# Binding the edge of a Ktedonobacter acetyltransferase

An exposed β-strand poses a mixed chemical problem: its backbone offers hydrogen bonds, while its side chains can place acids, bases and greasy groups close together. The site on this GCN5-related N-acetyltransferase from Ktedonobacter is such a strand, flanked by a charged loop and helix.

Target sequence: MSQRLKRWMMRLALTEQQEASTWNARPISQHDVPLLGELLYEAYRNTIDDEGETSDEALKEMEGTFAGKYGLVLTTCSFLIEEKERILAASVLTDWTNDQTGKKQPLLSFLMTHSDAKGKGIATFLLKKSINALLAQGEKELVLFVTVGNDAAQHIYQKLGFQIEEEFETDRIKLV

Starting minibinder, 66 residues: MVIIDLIRAVKTNVWTITVRGLDTLADYDRAIRHLEEQFGNDPNPGLRAAVRRTAARLRRERRAAE

Here is the predicted structure of the unmutated complex.
């Protein structure tokens, strides 16, 4: 009865991407935190990464992210798509320090798509837009973490050329 | 709810412990006690070291929250 999760750290050497013109994306800001928290809650429900978090816990996670939990949020390289006063999708990138190497590099901290917008290529669109923005800033690489078995996310990352760099085994303990 | 992750990097065998869901001072106490009681004397020295670092950090965070 193992609750062991496996995760990959993946890395992409950045190259210019062809951006579709299908959606209107804008940069994220600190003012977006409440709606990004709502998106985080909705996007992770009923997925392999769903840990039973409440909407308040998702909001706290996004608040922590903008407070620097994963490094400084790269607002010029992070984008969202709005529809009718909600966020349909977002890419949130941070200037992350690898604790083992001390190296700073961009991290895709979240790539979120509302369930109503899944299957339309919107996550790929946002990620490509973020890659091009990183290139314009002089960055050469992007890293991310993905849970092994998250087939939709793994498919996106592999198609874009992300390579597995490291594997982690996690034993999770919930205290009541 | 307090969640503790014991994370092992497969290639390097390095351990990292993360703790979240610390809403009250009692949550800190439960997390620290659990880590030290269950893993503080684990035969793996890397895990013992990770427990010591994490317990010390949580104690500092608890004091700051008082």
């Amino acid at each position: 009865m193992s609750q062991r999760l496996k995760r990959w750290m993946m890395r992409l050497a950045l190259t210019e991407q062809q951006e579709a013109s299908t959606w209107n994306a804008r940069p994220i800001s600190q003012h977006d935190v409440p709606l990004l928290g709502e998106l985080l809650y909705e996007a992770y429900r009923n997925t392999i990464d769903d840990e039973g978090e409440t909407s308040d816990e998702a909001l706290k996670e996004m608040e922590g992210t903008f407070a620097g939990k994963y490094g400084l949020v790269l607002t010029t390289c992070s984008f969202l798509i709005e529809e009718k006063e909600r966020i349909l999708a977002a890419s949130v990138l941070t200037d992350w320090t690898n604790d083992q190497t001390g190296k700073k590099q961009p991290l895709l901290s979240f790539l979120m798509t509302h369930s109503d917008a899944k299957g339309k290529g919107i996550a790929t669109f946002l990620l490509k837009k973020s890659i091009n923005a990183l290139l314009a800033q002089g960055e050469k690489e992007l890293v991310l973490f993905v849970t092994v078995g998250n087939d939709a996310a793994q498919h996106i990352y592999q198609k874009l050329g992300f390579q597995i760099e490291e594997e982690f085994e996690t034993d999770r303990i919930k205290l009541v | 709810m307090v969640i503790i992750d014991l994370i092992r990097a497969v290639k390097t065998n390095v351990w990292t412990i993360t703790v979240r869901g610390l809403d009250t001072l009692a949550d800190y106490d439960r997390a620290i006690r659990h880590l030290e009681e269950q893993f503080g004397n684990d035969p793996n020295p890397g895990l013992r070291a990770a427990v010591r670092r994490t317990a010390a950090r949580l104690r500092r965070e608890r004091r700051a929250a008082e």

All structures and outcomes here are model predictions, so experiments might show something different.

Binder residues 2–10 initially run antiparallel to target residues 167–175. Each mutant is made from, and compared with, the best design so far, called the working design. Residues belong to the binder unless marked as the target's.

## The edge strand and its flanking loops

Q: What do Ile4→Arg, Asp5→Leu, Ala9→Ser and Asp23→Gln do together?

A: Predicted affinity decreases sharply, and no reliable complex emerges. Ile4 originally rests on target Leu175, while Asp5 and Asp23 pair with target Arg172 and Lys60. Losing both greasy contact and charge pairing may be the cause.

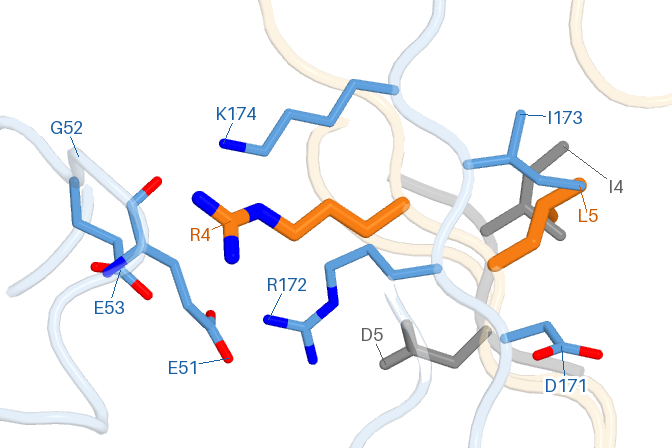
Ile4→Arg and Asp5→Leu are overlaid on the earlier pose, with old side chains gray, new ones orange and target residues, including Arg172 and Ile173, blue. Dashes in these pictures mark polar contacts in a single prediction; the text counts only contacts that most of the models share.

Q: How do Ala9→Ser, Val10→Tyr and Lys11→Glu fare at the strand's end?

A: The mutant is inferior by the score. Ser9 gains a hydrogen bond to target Glu166, and Tyr10 reaches target Lys6 but loses valine's contact with target Phe168. Glu11 bonds to the target backbone yet sits near target Glu166, where repulsion may offset the gains.

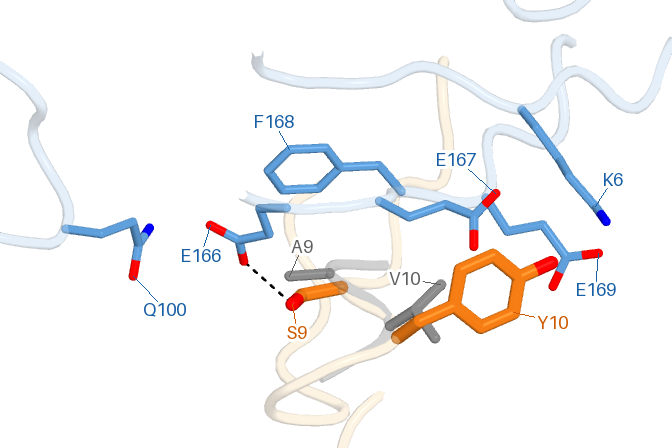
Val10→Tyr and Ala9→Ser appear with target Lys6, Glu166 and Phe168.

Q: What follows from Val2→Gly, Asp5→Leu and Arg20→Tyr?

A: Predicted affinity decreases greatly, and the binder's placement becomes uncertain. Glycine lacks the side chain that touches target Leu175. The other swaps remove the charges that pair with target Arg172, Glu51 and Glu53.

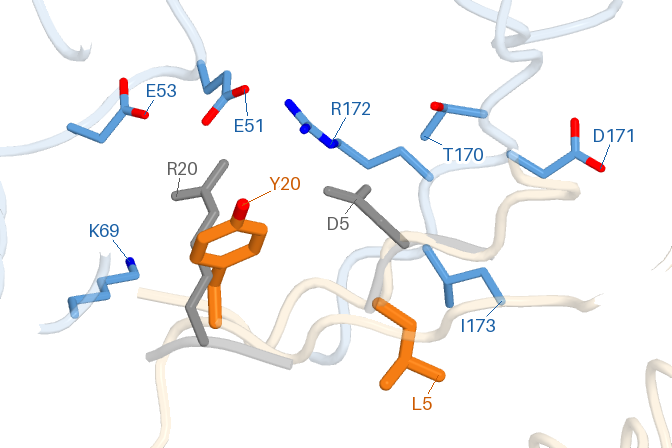
Asp5→Leu and Arg20→Tyr are overlaid near target Glu51, Glu53 and Arg172.

Q: What about Ile4→Met, Asp5→Gln, Arg20→Asp and Ala31→Glu?

A: This mutant is far inferior by the score, with no dependable structure for the complex. Gln5 cannot form aspartate's salt bridge, and Asp20 plausibly repels target Glu51 and Glu53, which arginine attracts.

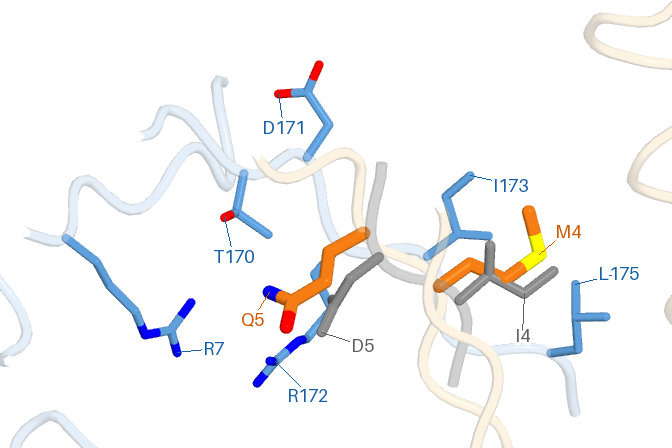
Asp5→Gln and Ile4→Met are overlaid near target Arg172 and Leu175.

Q: Where do Met1→Gln, Asp5→Glu, Arg20→Gln and Asp23→Leu leave the binder?

A: Predicted affinity is about level, so the working design stays. Gln1 still touches target Lys174, while positions 20 and 23 lose their salt bridges. Possibly in compensation, the longer Glu5 pairs with both target Arg7 and Arg172, and Leu22 meets target Lys60.

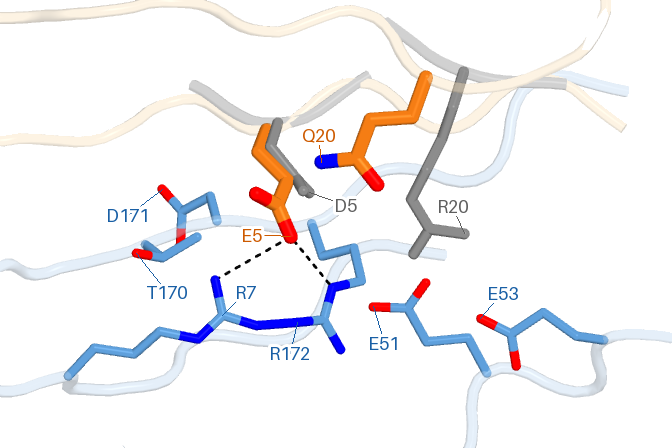
Asp5→Glu and Arg20→Gln appear with target Arg7, Glu51 and Arg172.

## Side chains along the paired strand

Q: What if Asp5→Glu comes with Ile4→Leu and Ala31→Tyr?

A: Predicted affinity decreases steeply, and no trustworthy pose remains. Since the previous mutant tolerates Glu5, suspicion falls on the swaps near target Leu175. Leucine lacks isoleucine's strand-favoring β-branch, and tyrosine adds bulk to the helix.

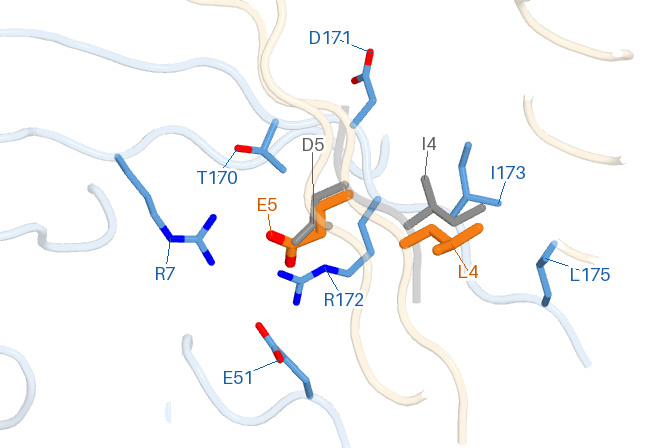
Ile4→Leu and Asp5→Glu are overlaid near target Arg172 and Leu175.

Q: How does the binder respond to Val2→Ile, Leu6→Glu and Arg20→His?

A: It is far inferior by the score and cannot be placed reliably. Leu6 lies against target Ile173, probably a poor neighbor for a carboxylate. Histidine also gives up the steady positive charge behind Arg20's salt bridges.

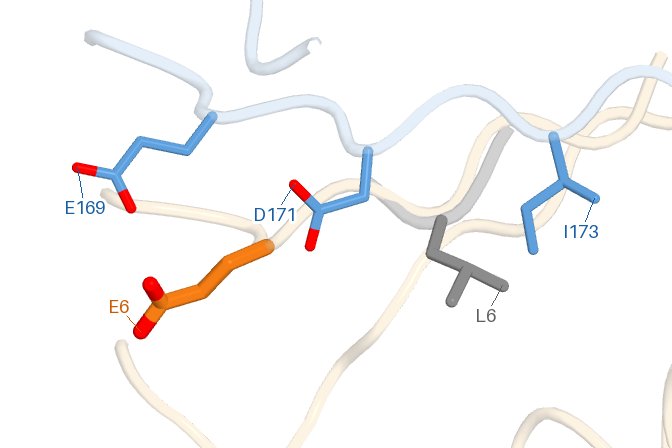
Leu6→Glu is overlaid near target Asp171 and Ile173.

Q: What comes of Ile3→Tyr, Leu6→Ile and Ile7→Glu?

A: Predicted affinity increases, and this becomes the working design. Where Ile3 touches target Arg172, Tyr3 lies against target Glu51, Glu53 and Lys174 and hydrogen-bonds to target Glu57. Ile6 keeps leucine's contacts. Glu7 trades contact with target Phe168 for a salt bridge to target Arg7 and a hydrogen bond to target Thr170. Both new polar groups seem suited to their surroundings, though their contributions cannot be separated.

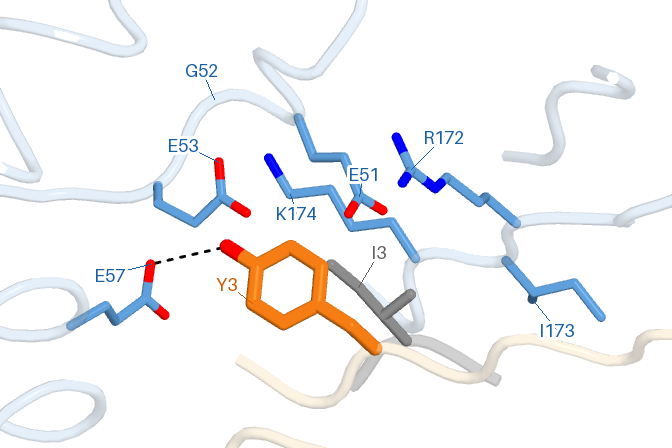
Ile3→Tyr appears with target Glu51, Glu53, Glu57 and Lys174.

Q: What is the effect of Ile6→Arg, Asp23→His and His34→Leu?

A: The mutant is far inferior by the score, and its pose is unresolved. The replaced residues touch target Ile173, Lys60 and Leu175, respectively. As with Glu6, a charge beside target Ile173 may be costly.

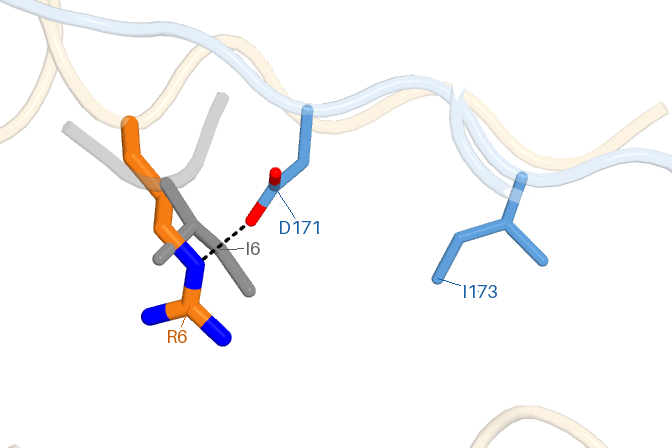
Ile6→Arg appears with target Asp171 and Ile173.

Q: How do Tyr3→Ile, Glu7→Ile, Ala9→Arg and His34→Phe compare?

A: Predicted affinity decreases. Arg9 gains a salt bridge to target Glu166, and Phe34 adds contact with target Ile173. However, the isoleucines erase the polar links to target Glu57, Arg7 and Thr170, which may matter more.

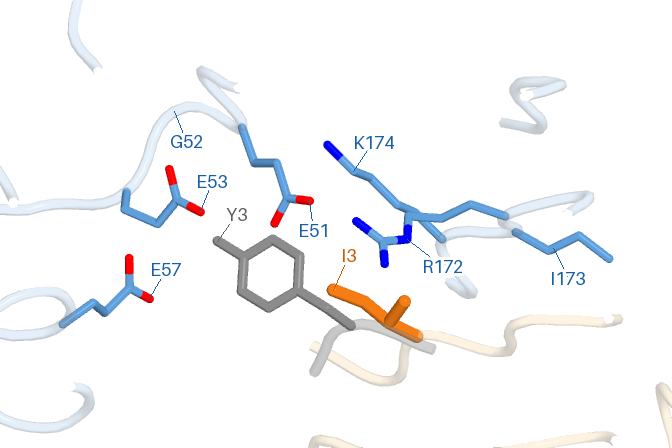
Tyr3→Ile appears with target Glu57 and Arg172.

Q: What happens with Tyr3→Leu, Ile4→Arg and Arg30→Glu?

A: Predicted affinity decreases greatly, leaving no credible pose. Leucine cannot make tyrosine's hydrogen bond, and Arg4 would put a charge against target Leu175. Arg30 only grazes that residue, so its role is unclear.

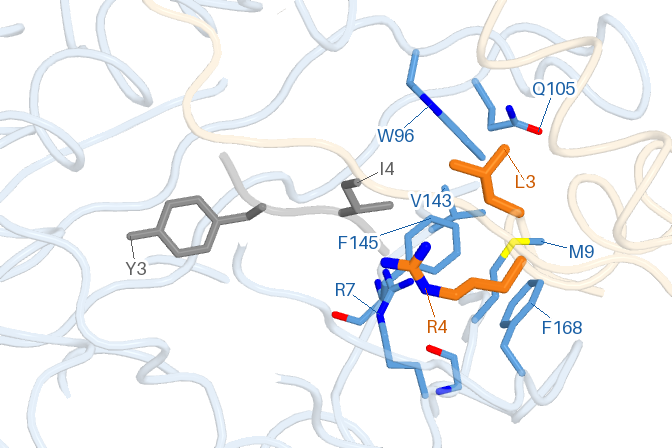
Tyr3→Leu and Ile4→Arg are overlaid, with target Arg7, Trp96 and Phe168 drawn.

Q: And with Glu7→Asn, Ala9→Gln, Val14→Tyr and Arg20→Ala?

A: The result is far inferior by the score. Asn7 keeps the hydrogen bond to target Thr170, but positions 7 and 20 lose their salt bridges, and Tyr3 shifts off target Glu57. New links from Gln9, Tyr14 and Asp5 to target Glu166, Gln100 and Arg7, respectively, apparently fail to compensate.

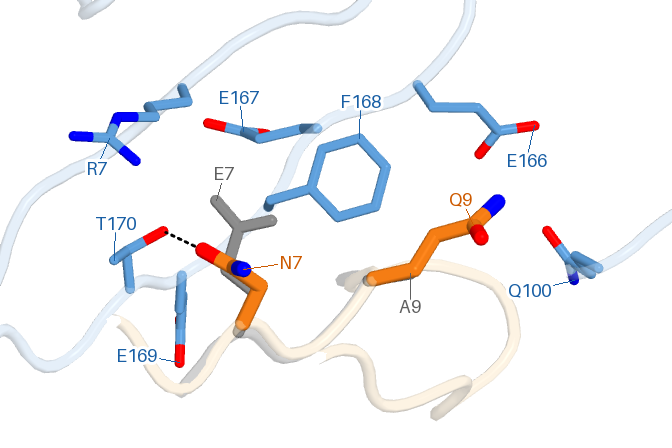
Glu7→Asn and Ala9→Gln appear with target Arg7, Glu166 and Thr170.

## The helix and the rim of the site

Q: What do Tyr3→Asn, Ala9→Gly and Ala31→Gly bring?

A: Predicted affinity decreases sharply, with no convincing complex. Asparagine is probably too short to span tyrosine's contacts, and Gly9 removes the methyl group lying against target Glu166 and Phe168. The glycines may also loosen the strand and helix.

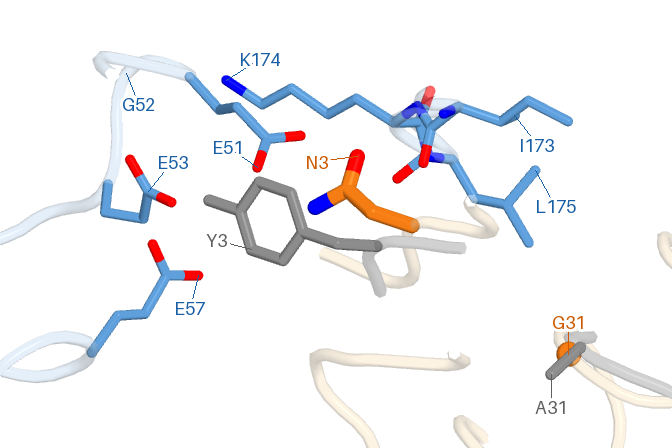
Tyr3→Asn and Ala31→Gly are overlaid near target Glu57 and Leu175.

Q: How do Asp5→Pro, Arg20→Gln, Ala31→Met and Phe39→Lys fare?

A: This mutant is far inferior by the score and has no well-defined placement. Positions 5 and 20 lose their charges, and proline, lacking a backbone NH, may disrupt the strand. Lys39 replaces a ring touching target Ile173 with a charge.

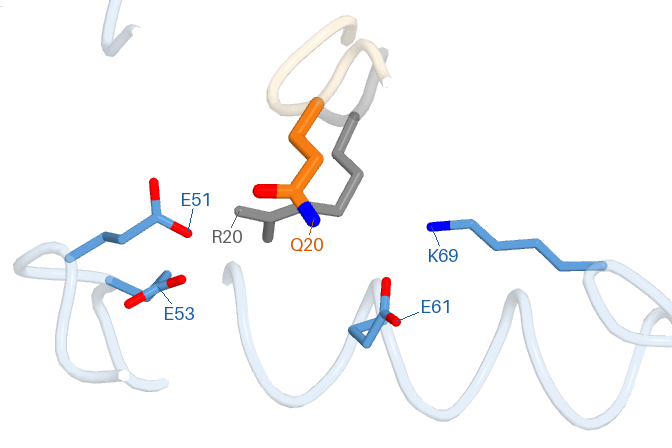
Arg20→Gln is overlaid near target Glu51 and Glu53.

Q: What results from Tyr3→His, Lys11→Gln and Ala31→Ile?

A: Predicted affinity decreases steeply, and the pose is uncertain. Histidine may not reach target Glu57, and Ile31 may crowd the helix near target Leu175. Lys11 bonds to target Glu166 through backbone, so that contact explains little.

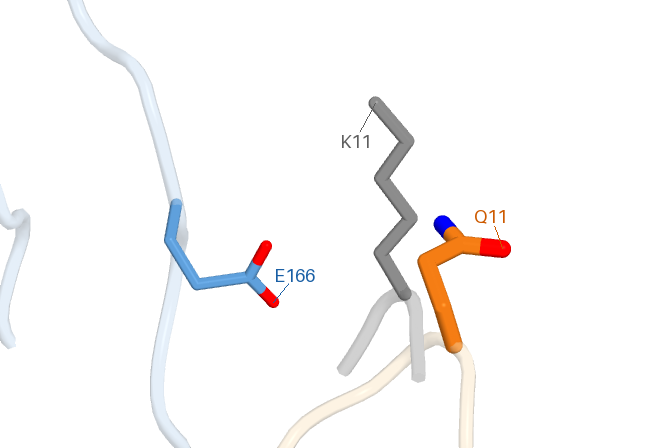
Lys11→Gln is overlaid near target Glu166.

Q: Where do Ile4→Val, Glu7→Ile and Lys11→Arg lead?

A: The mutant is inferior by the score. Val4 and Arg11 preserve the earlier contacts, but Ile7 cannot make glutamate's bonds to target Arg7 and Thr170, a likely cost. Tyr3 also slips away from target Glu51 and Glu53.

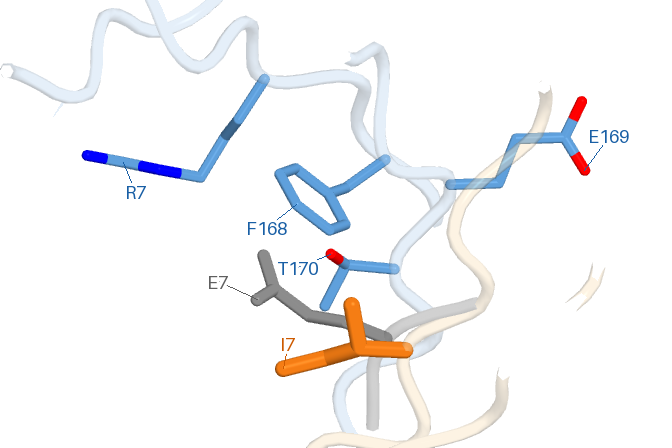
Glu7→Ile appears with target Arg7, Phe168 and Thr170.

Q: What about Met1→Gly, Val14→His and Arg30→Gln?

A: This mutant is superior by the score and becomes the working design. Gly1 loses contact with target Lys174 but keeps its backbone hydrogen bond to target Glu57. Two marginal positions now engage, perhaps explaining the gain: His14 rests on target Gln100, while Gln30 meets target Leu175 and hydrogen-bonds to the backbone of target Val176.

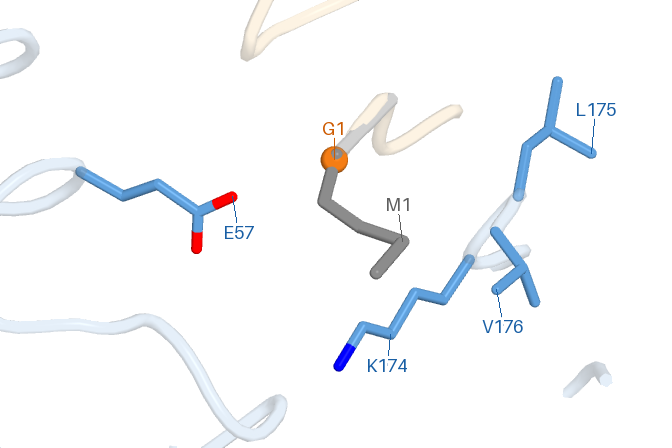
Met1→Gly appears with target Glu57 and Lys174.

Q: How does the binder respond to Ala9→Leu, Thr18→Glu, His34→Phe and Asn44→Asp?

A: Predicted affinity increases, and all four swaps are kept. Leu9 retains alanine's contacts with target Glu166 and Phe168, and previously unengaged position 18 forms a salt bridge with target Lys69. Phe34 covers target Ile173 as well as target Leu175. These changes plausibly outweigh lost packing at Asp5 and Asp23. Position 44 makes no lasting contact before or after.

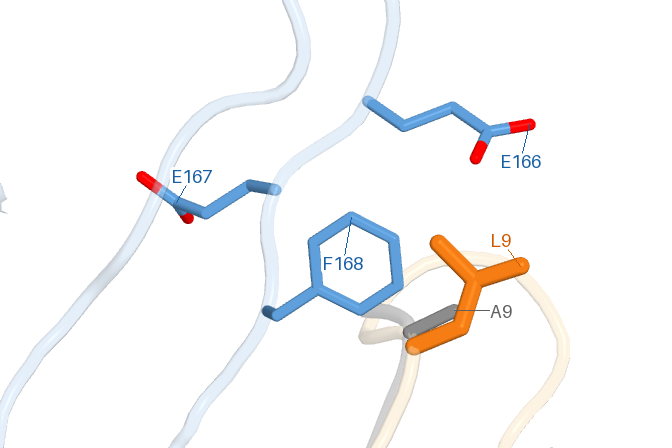
Ala9→Leu appears with target Glu166 and Phe168.

## The whole interface

This last mutant is the best overall, far superior to the start by the score, and its modelled interface is confident.

Final sequence: GVYIDIERLVKTNHWTIEVRGLDTLADYDQAIRFLEEQFGNDPDPGLRAAVRRTAARLRRERRAAE

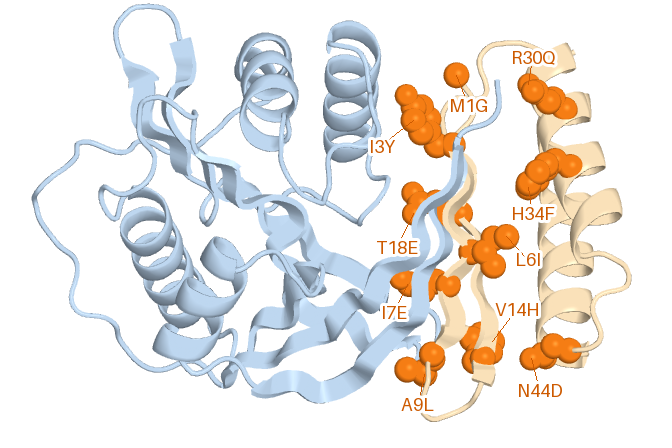
The final complex shows the target in pale blue, the binder in pale orange and side chains that differ from the start as orange spheres.

The predictions favor an intact strand whose positions 2, 4, 6, 8 and 10 pair with the target backbone. Val2, Ile4, Phe34 and Phe39 supply hydrophobic cover for target Ile173 and Leu175, as Leu9 and Val10 do for target Phe168.

Around that core, they favor matched polar partners: Tyr3 for target Glu57, Glu7 for target Arg7, Arg8 for target Glu169, Glu18 for target Lys69, and Arg20 for target Glu51 and Glu53. His14 and Gln30 add hydrogen bonds at the rim.

They disfavor mutants with charges at 4 or 6, uncharged residues at 5, smaller replacements for Tyr3, loss of Glu7, or replacement of Ala31. Because the swaps always come in groups, each single-position preference remains an inference.